# Designing a nanobody against ThiS

The target is the thiamine biosynthesis protein ThiS from Flavobacteriaceae.

Target sequence: MITVKVNDTSKTFSKETTIDRMIETLQIQSNGIAIAINNSIIKKSDWESHTLSENDNVLIIRSTQGG

Starting nanobody, numbered sequentially along the chain: QVQLVESGGGLVQPGGSLRLSCAASGSIGIFLMAGWYRQAPGEQRESVASMLSSGKTNYADSVKGRFTISRDNAKNTVALQMNSLKPEDTAVYYCHANYYIDGDGEEYWGQGTQVTVSS

Predicted structure:
């Protein structure tokens, strides 16, 4: 298990959890959001391969602009 | 696309101040997050300060209380006020900005501006 912060709240996930799995687990709608890990935006195309790490600071940022 | 241009670097005495500015131009989407990174010779690049679209800020421990990140809400300009400068703040400072464009976050970097703190 790993511990990360998601918008300042500690959450635990299994090792090797990817961003897309985190989104699924937290039941977050992905339309109109961006995700930053440790101050770096991770593109949606990379969410399926980007693995969370112990003590990551995860920020879920809502843009409110649809396409 | 978006282009970032830094300004305000230079040579300053220990204890002095500089204000860095980063102006974004081009097909700018919705602001998500911006920040400043620095890299000294022989060192790894490190995050210095960041700001979210919400206004929330974060700072590296080594600069807390001395540096302040701010954003001009009208101009897509991000600034870093650097006070009480020390020789160890000498580095190339890079602007980092992120915008929501065409349904995703897009990351942009400036070319960097040199800050030198020396007597």
């Amino acid at each position: 298990m790993i511990t990360v912060k998601v918008n300042d709240t500690s959450k635990t996930f299994s090792k090797e959890t990817t961003i897309d799995r985190m989104i699924e687990t937290l039941q977050i709608q992905s339309n109109g959001i961006a995700i930053a890990i440790n101050n770096s935006i991770i593109k949606k195309s990379d969410w399926e391969s980007h693995t969370l790490s112990e003590n990551d600071n995860v920020l879920i940022i809502r843009s409110t602009q649809g396409g | 696309q978006v282009q970032l241009v830094e300004s305000g670097g230079g040579l300053v005495q220990p204890g002095g101040s500089l204000r860095l500015s980063c102006a974004a131009s081009g097909s700018i989407g919705i602001f998500l997050m911006a920040g400043w990174y620095r890299q000294a010779p022989g060192e790894q690049r490190e995050s210095v300060a960041s700001m979210l679209s919400s206004g929330k800020t974060n700072y590296a421990d080594s600069v807390k209380g001395r540096f302040t990140i701010s954003r001009d809400n009208a101009k897509n300009t991000v600034a870093l006020q650097m006070n009480s400068l020390k020789p160890e703040d000498t580095a190339v400072y890079y602007c980092h900005a992120n915008y929501y464009i065409d349904g995703d976050g897009e990351e942009y970097w400036g070319q960097g501006t040199q800050v030198t703190v020396s007597s």

All structures and binding effects here are computed predictions, not experimental measurements.

## 1. Tyr100Ile

The binder's Tyr100, in CDR3, lies against target Gly32 and Ser63 and forms hydrogen bonds to the Gly32 backbone and to Lys44. With isoleucine there, the mutant is predicted to bind far worse than the starting design, which remains the incumbent. No reliable binding pose emerges. A short, branched hydrocarbon probably cannot replace either the flat ring or its hydrogen bonding.

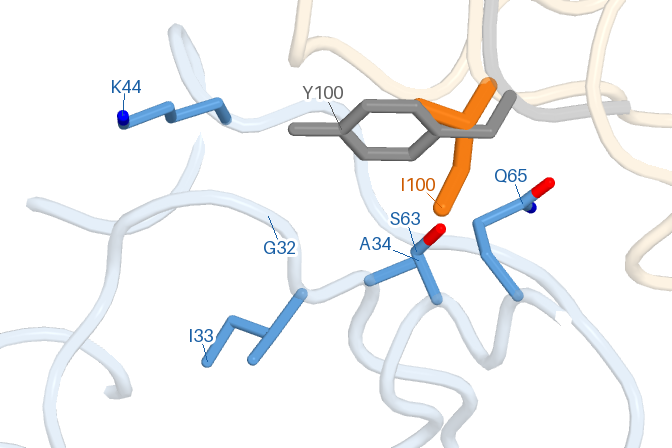
Tyr100Ile near target Gly32, Lys44 and Ser63, with the old side chain gray, the new one orange and target residues blue. Dashes in these pictures mark polar contacts in a single prediction; a bond that most other predictions lack is treated as absent in the text.

## 2. Leu32Lys

Leu32, in the binder's CDR1, rests on target Ala34, Ile61 and Ser63. The lysine mutant scores far below the incumbent and cannot be placed on the target with confidence. Ala34 and Ile61 form a nonpolar strand surface, which likely suits leucine much better than a charged side chain.

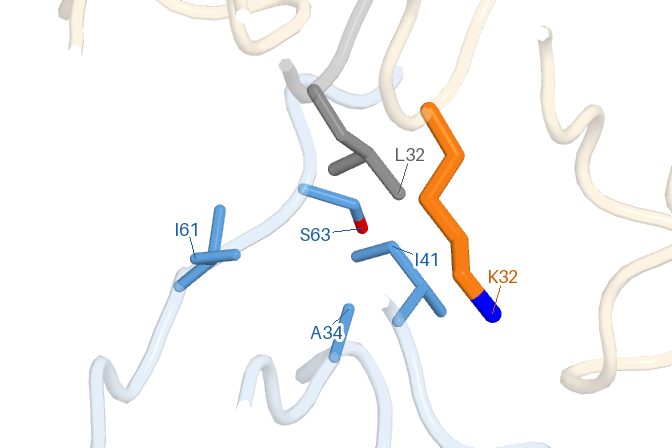
Leu32Lys beside target Ala34, Ile61 and Ser63.

## 3. Ile30Lys

Also in CDR1, Ile30 touches the target's loop residues Ser63 and Gln65. Substituting lysine leaves the score about level, and the incumbent stays. Lys30 keeps only the Ser63 contact, suggesting that this polar edge of the site does not depend on a hydrophobic partner.

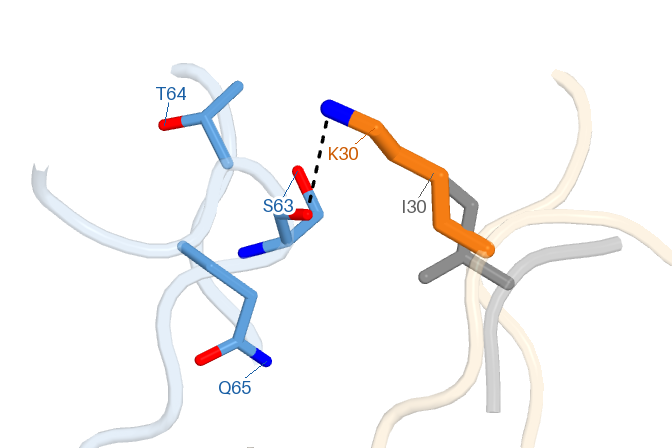
Ile30Lys with target Ser63, Thr64 and Gln65.

## 4. Leu32Ile

This substitution exchanges the leucine that covers target Ala34, Ile61 and Ser63 for its isomer. The mutant is far inferior by the score, and its pose is uncertain. Hydrophobicity alone is evidently insufficient. Isoleucine branches closer to the backbone, so it may miss the fit that leucine achieves.

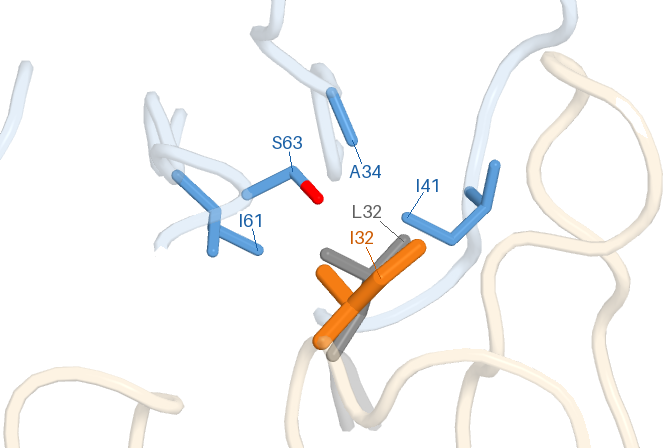
Leu32Ile next to target Ala34, Ile41, Ile61 and Ser63.

## 5. Tyr100Arg

Arginine replaces the tyrosine that contacts target Gly32, Ser63 and Lys44. Predicted binding is worse than the incumbent's, with no dependable pose. Arginine offers length and hydrogen-bond donors, but it lacks the aromatic ring and might bring positive charge close to Lys44.

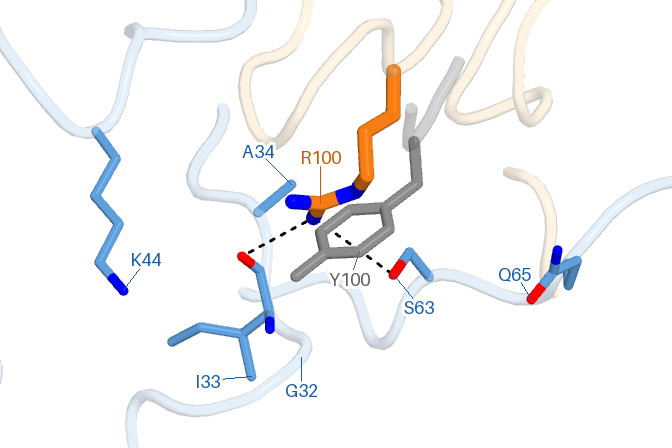
Tyr100Arg among target Gly32, Lys44 and Ser63.

## 6. Ile30Tyr

Here tyrosine takes over from the isoleucine lying against target Ser63 and Gln65. The mutant scores about the same as the incumbent and is not kept. Tyr30 touches target Thr64 and Gln65, while binder Met33 gains contact with target Ile41 and binder Ser53 forms a hydrogen bond to the target's Arg62 backbone. Position 30 seems tolerant, and added contacts need not improve a prediction.

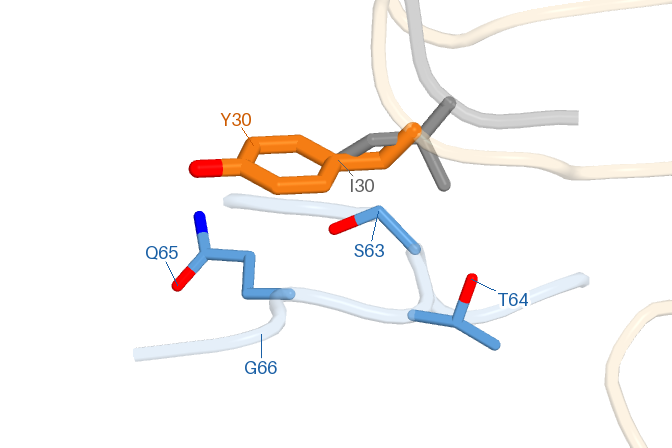
Ile30Tyr alongside target Ser63, Thr64, Gln65 and Gly66.

## 7. Lys56Ser

The binder's Lys56, in CDR2, forms a salt bridge with target Asp8. Shortening it to serine leaves predicted binding essentially unchanged, so the incumbent stands. Ser56 makes no lasting contact with the target. The bridge probably contributes little, as is common when water competes for both charges.

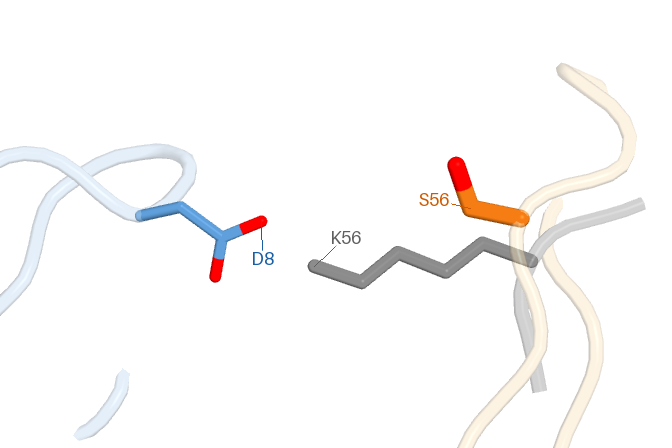
Lys56Ser opposite target Asp8.

## 8. Tyr100Lys

Lysine is substituted for the tyrosine that packs against target Gly32 and Ser63 and bonds to Lys44. This mutant scores below the incumbent and has no well-defined pose. As with arginine, a flexible, positive chain appears to be a poor stand-in for a rigid ring.

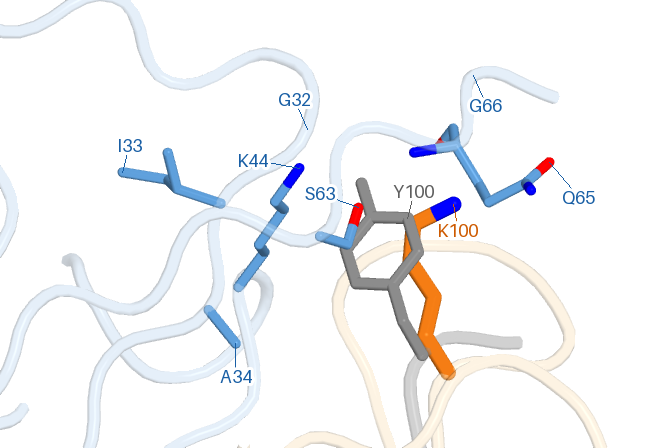
Tyr100Lys laid onto the earlier design's pose, near target Gly32, Lys44 and Ser63.

## 9. Ser53Gln

Ser53, in the binder's CDR2, only grazes target Ile61. The glutamine mutant is comparable by the score and does not displace the incumbent. Gln53 lies against Ile61 and Gln65 and forms hydrogen bonds to the backbones of target Arg62 and Gln65. The cost of ordering a long, flexible side chain may cancel what these contacts offer.

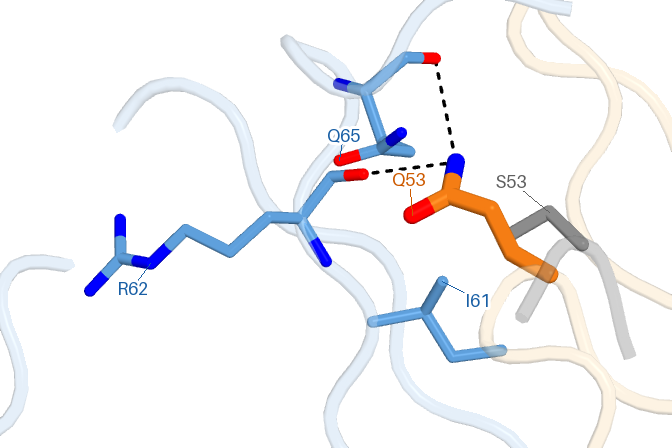
Ser53Gln with target Ile61, Arg62 and Gln65.

## 10. Gly105Pro

In CDR3, Gly105 lightly brushes target Ala34, Ile41 and Lys43. With proline, the nanobody is predicted to bind far worse, and no convincing pose is found. Proline adds bulk, restricts the backbone and removes an amide hydrogen, any of which could disturb a loop lying so close to the target.

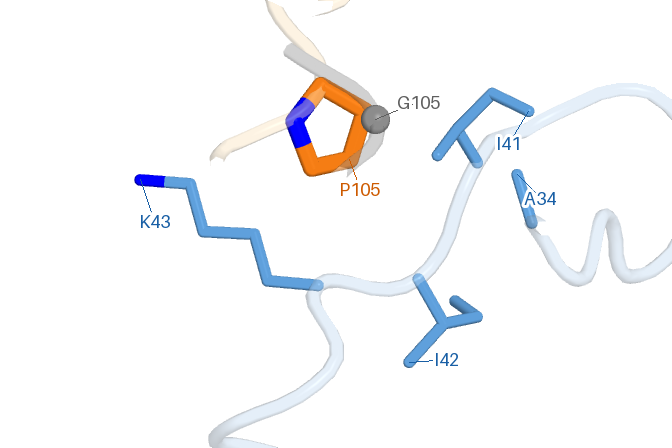
Gly105Pro near target Ala34, Ile41, Ile42 and Lys43.

## 11. Tyr100Leu

Leucine now replaces the tyrosine that meets target Gly32, Ser63 and Lys44. The result is inferior by the score, and its placement is unreliable. Leucine is uncharged, so charge cannot explain all the losses at this position. The missing ring and hydroxyl are the likelier common cause.

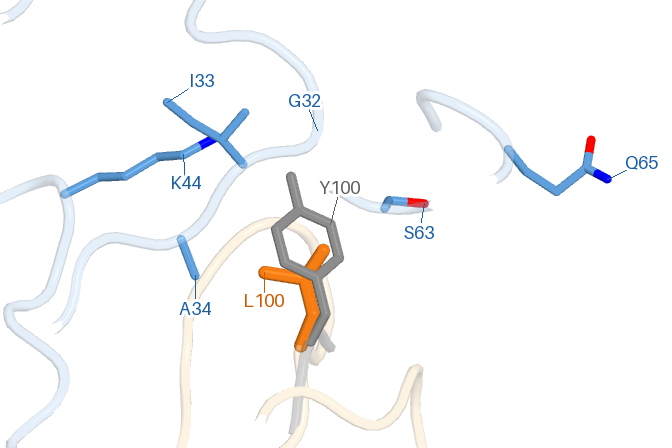
Tyr100Leu beside target Gly32, Lys44 and Ser63.

## 12. Asp104Asn

The binder's Asp104, in CDR3, sits against target Lys43 and Lys44 and forms a hydrogen bond to the Lys44 backbone. Its asparagine mutant scores far below the incumbent, without a trustworthy pose. The two side chains are nearly the same shape, which points to the carboxylate: it complements the two lysines and accepts hydrogen bonds through both oxygens.

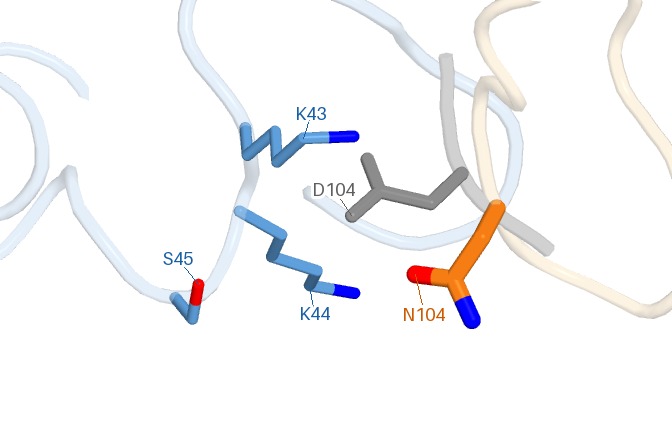
Asp104Asn facing target Lys43, Lys44 and Ser45.

## 13. Gly103Leu

The neighboring Gly103 uses its backbone to form a hydrogen bond with target Lys44. Substituting leucine makes predicted binding far worse and leaves the pose unresolved. Glycine can adopt backbone angles that other residues resist, and CDR3 may need that freedom here, although crowding by leucine is also possible.

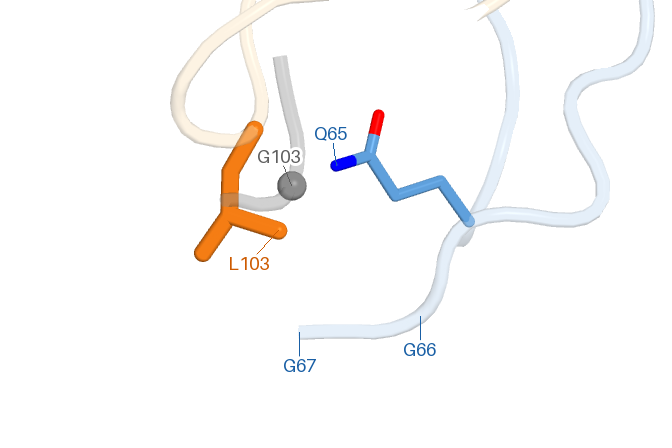
Gly103Leu with target Gln65, Gly66 and Gly67.

## 14. Ser53Asn

Asparagine replaces the CDR2 serine that makes only glancing contact with target Ile61. The mutant is predicted to bind far better and becomes the incumbent. Asn53 forms a hydrogen bond to the target's Arg62 backbone and rests against Gln65. Glutamine reached that backbone too, without benefit, so the contacts alone do not explain the gain. The shorter amide may make the bond with less strain or less loss of flexibility.

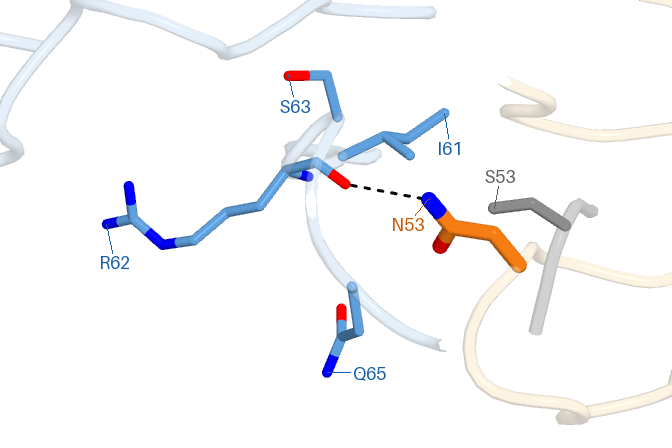
Ser53Asn beside target Ile61, Arg62, Ser63 and Gln65.

## 15. Gly105Ser

With Asn53 carried forward, serine replaces the glycine that skims target Ala34, Ile41 and Lys43. This mutant scores below the new incumbent. The Ser105 backbone bonds to Lys43, and binder Leu32 and Met33 both reach Ile41, though Met33 loses target Ile61. Binder Tyr100 also regains a hydrogen bond to the target's Gly32 backbone that the incumbent lacks. These mostly added contacts do not account for the decline, but even a small side chain may strain the loop.

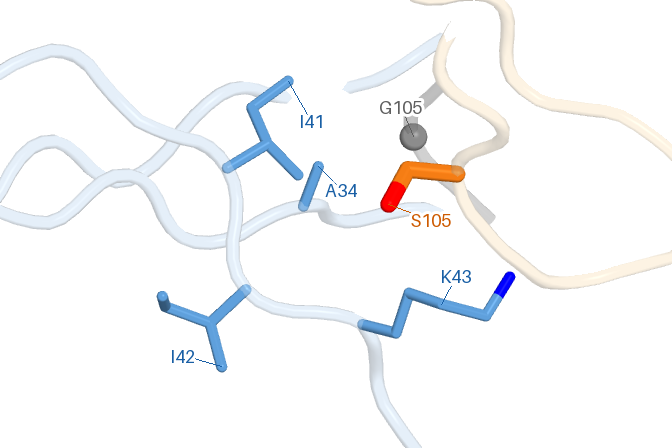
Gly105Ser next to target Ala34, Ile41, Ile42 and Lys43.

## 16. Leu32Val

Valine is substituted for the CDR1 leucine lying on target Ala34, Ile61 and Ser63. By the score the mutant is far inferior, and it finds no settled pose. Valine is shorter and branches like isoleucine. Together with the lysine result, this suggests that the patch needs both leucine's shape and its nonpolar character.

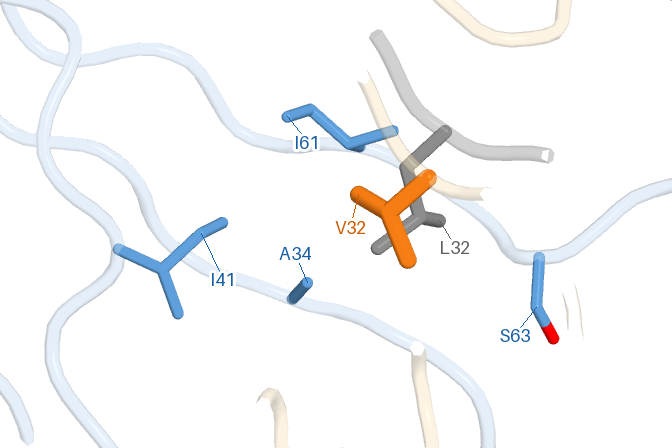
Leu32Val facing target Ala34, Ile61 and Ser63.

## 17. Gly105Leu

Leucine takes the place of the glycine passing close to target Ala34, Ile41 and Lys43. Predicted binding is far worse, and the complex cannot be modelled confidently. Serine costs less than proline or leucine, a pattern consistent with there being very little room for a side chain.

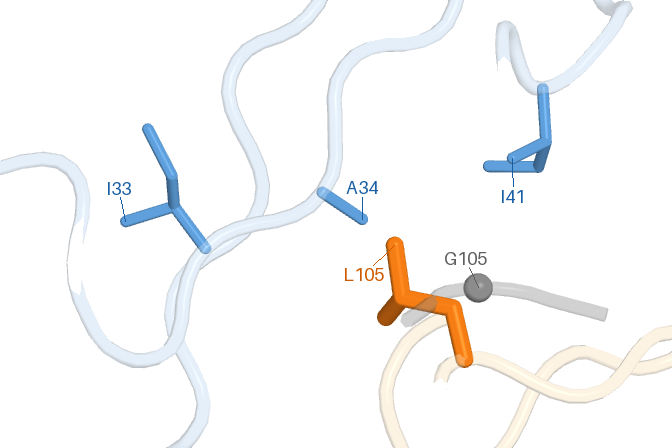
Gly105Leu near target Ile33, Ala34 and Ile41.

## 18. Tyr100Asn

In the incumbent, Tyr100 contacts target Gly32 and Ser63 and forms a hydrogen bond to Lys44. Changing it to asparagine yields a mutant that scores far below the incumbent and lacks a credible pose. Aliphatic, positive and small polar replacements all lose ground, so the site probably relies on tyrosine's combination of reach, flat surface and hydroxyl.

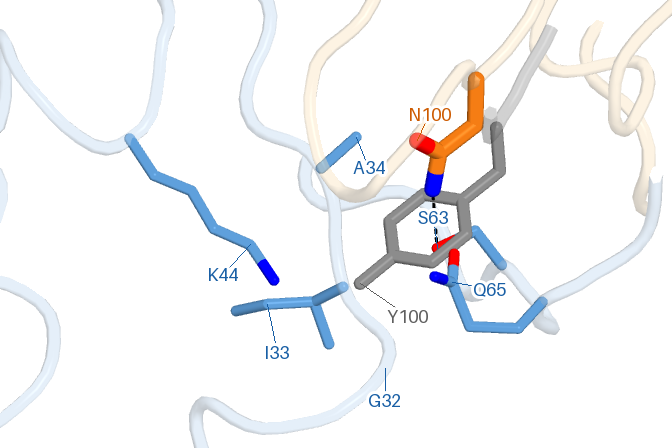
Tyr100Asn among target Gly32, Lys44 and Ser63.

## 19. Asn98Ala

The binder's Asn98, in CDR3, leans on target Ile41. The alanine mutant is superior by the score and becomes the incumbent. Ala98 keeps that contact, while binder Glu107 now touches target Ser40 and Ile41 and bonds to the Ile41 backbone. Binder Leu32 loses contact with target Ala34. A methyl group plausibly suits isoleucine better than a polar amide does, and its small size may let CDR3 settle closer.

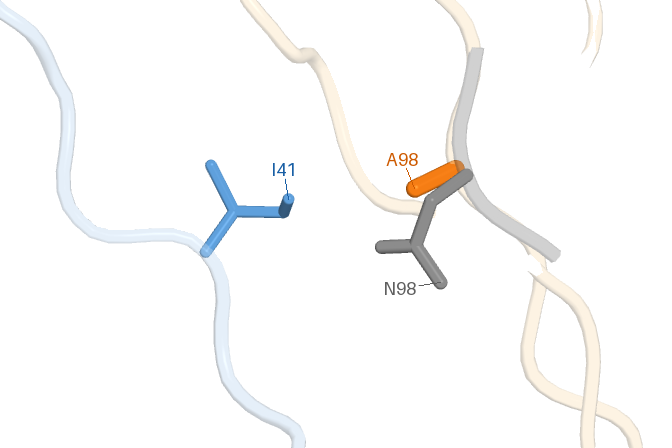
Asn98Ala against target Ile41.

## What this target wants from a binder

The best design overall is Ser53Asn/Asn98Ala. It is predicted to bind far better than the starting nanobody, and its interface is modelled with confidence.

Final sequence: QVQLVESGGGLVQPGGSLRLSCAASGSIGIFLMAGWYRQAPGEQRESVASMLNSGKTNYADSVKGRFTISRDNAKNTVALQMNSLKPEDTAVYYCHAAYYIDGDGEEYWGQGTQVTVSS

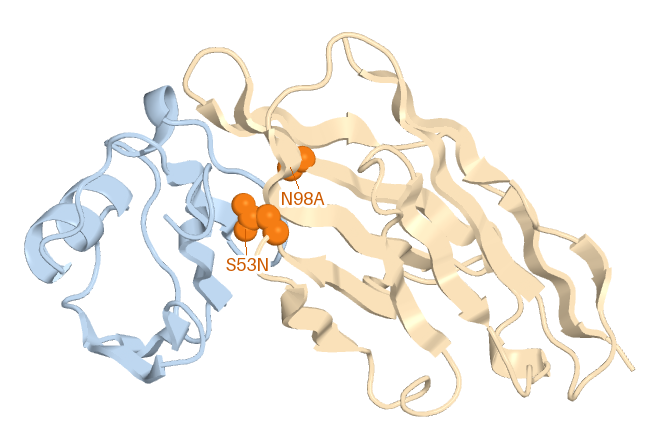
The final complex, with the target pale blue, the binder pale orange and the side chains of Ser53Asn/Asn98Ala as orange spheres.

The predictions favor leucine at binder position 32, against target Ile61 and Ser63, and tyrosine at 100, spanning target Gly32, Ile33, Ser63 and Lys44. They favor a negative aspartate at 104, beside target Lys43 and Lys44, with glycines flanking it at 103 and 105. The gains come from a short amide at 53, bonded to the target's Arg62 backbone, and a small nonpolar residue at 98, against target Ile41.

Binder positions 30 and 56 tolerate the substitutions tried. Met33, Leu52 and Glu106 of the binder also contact the target, the last through a salt bridge with Lys43, but their importance is untested.

The predictions argue against charge or branching near the backbone at binder position 32, nonaromatic residues at 100, loss of the carboxylate at 104, and added side chains at 103 or 105. On this surface, a close fit appears to matter more than additional contacts.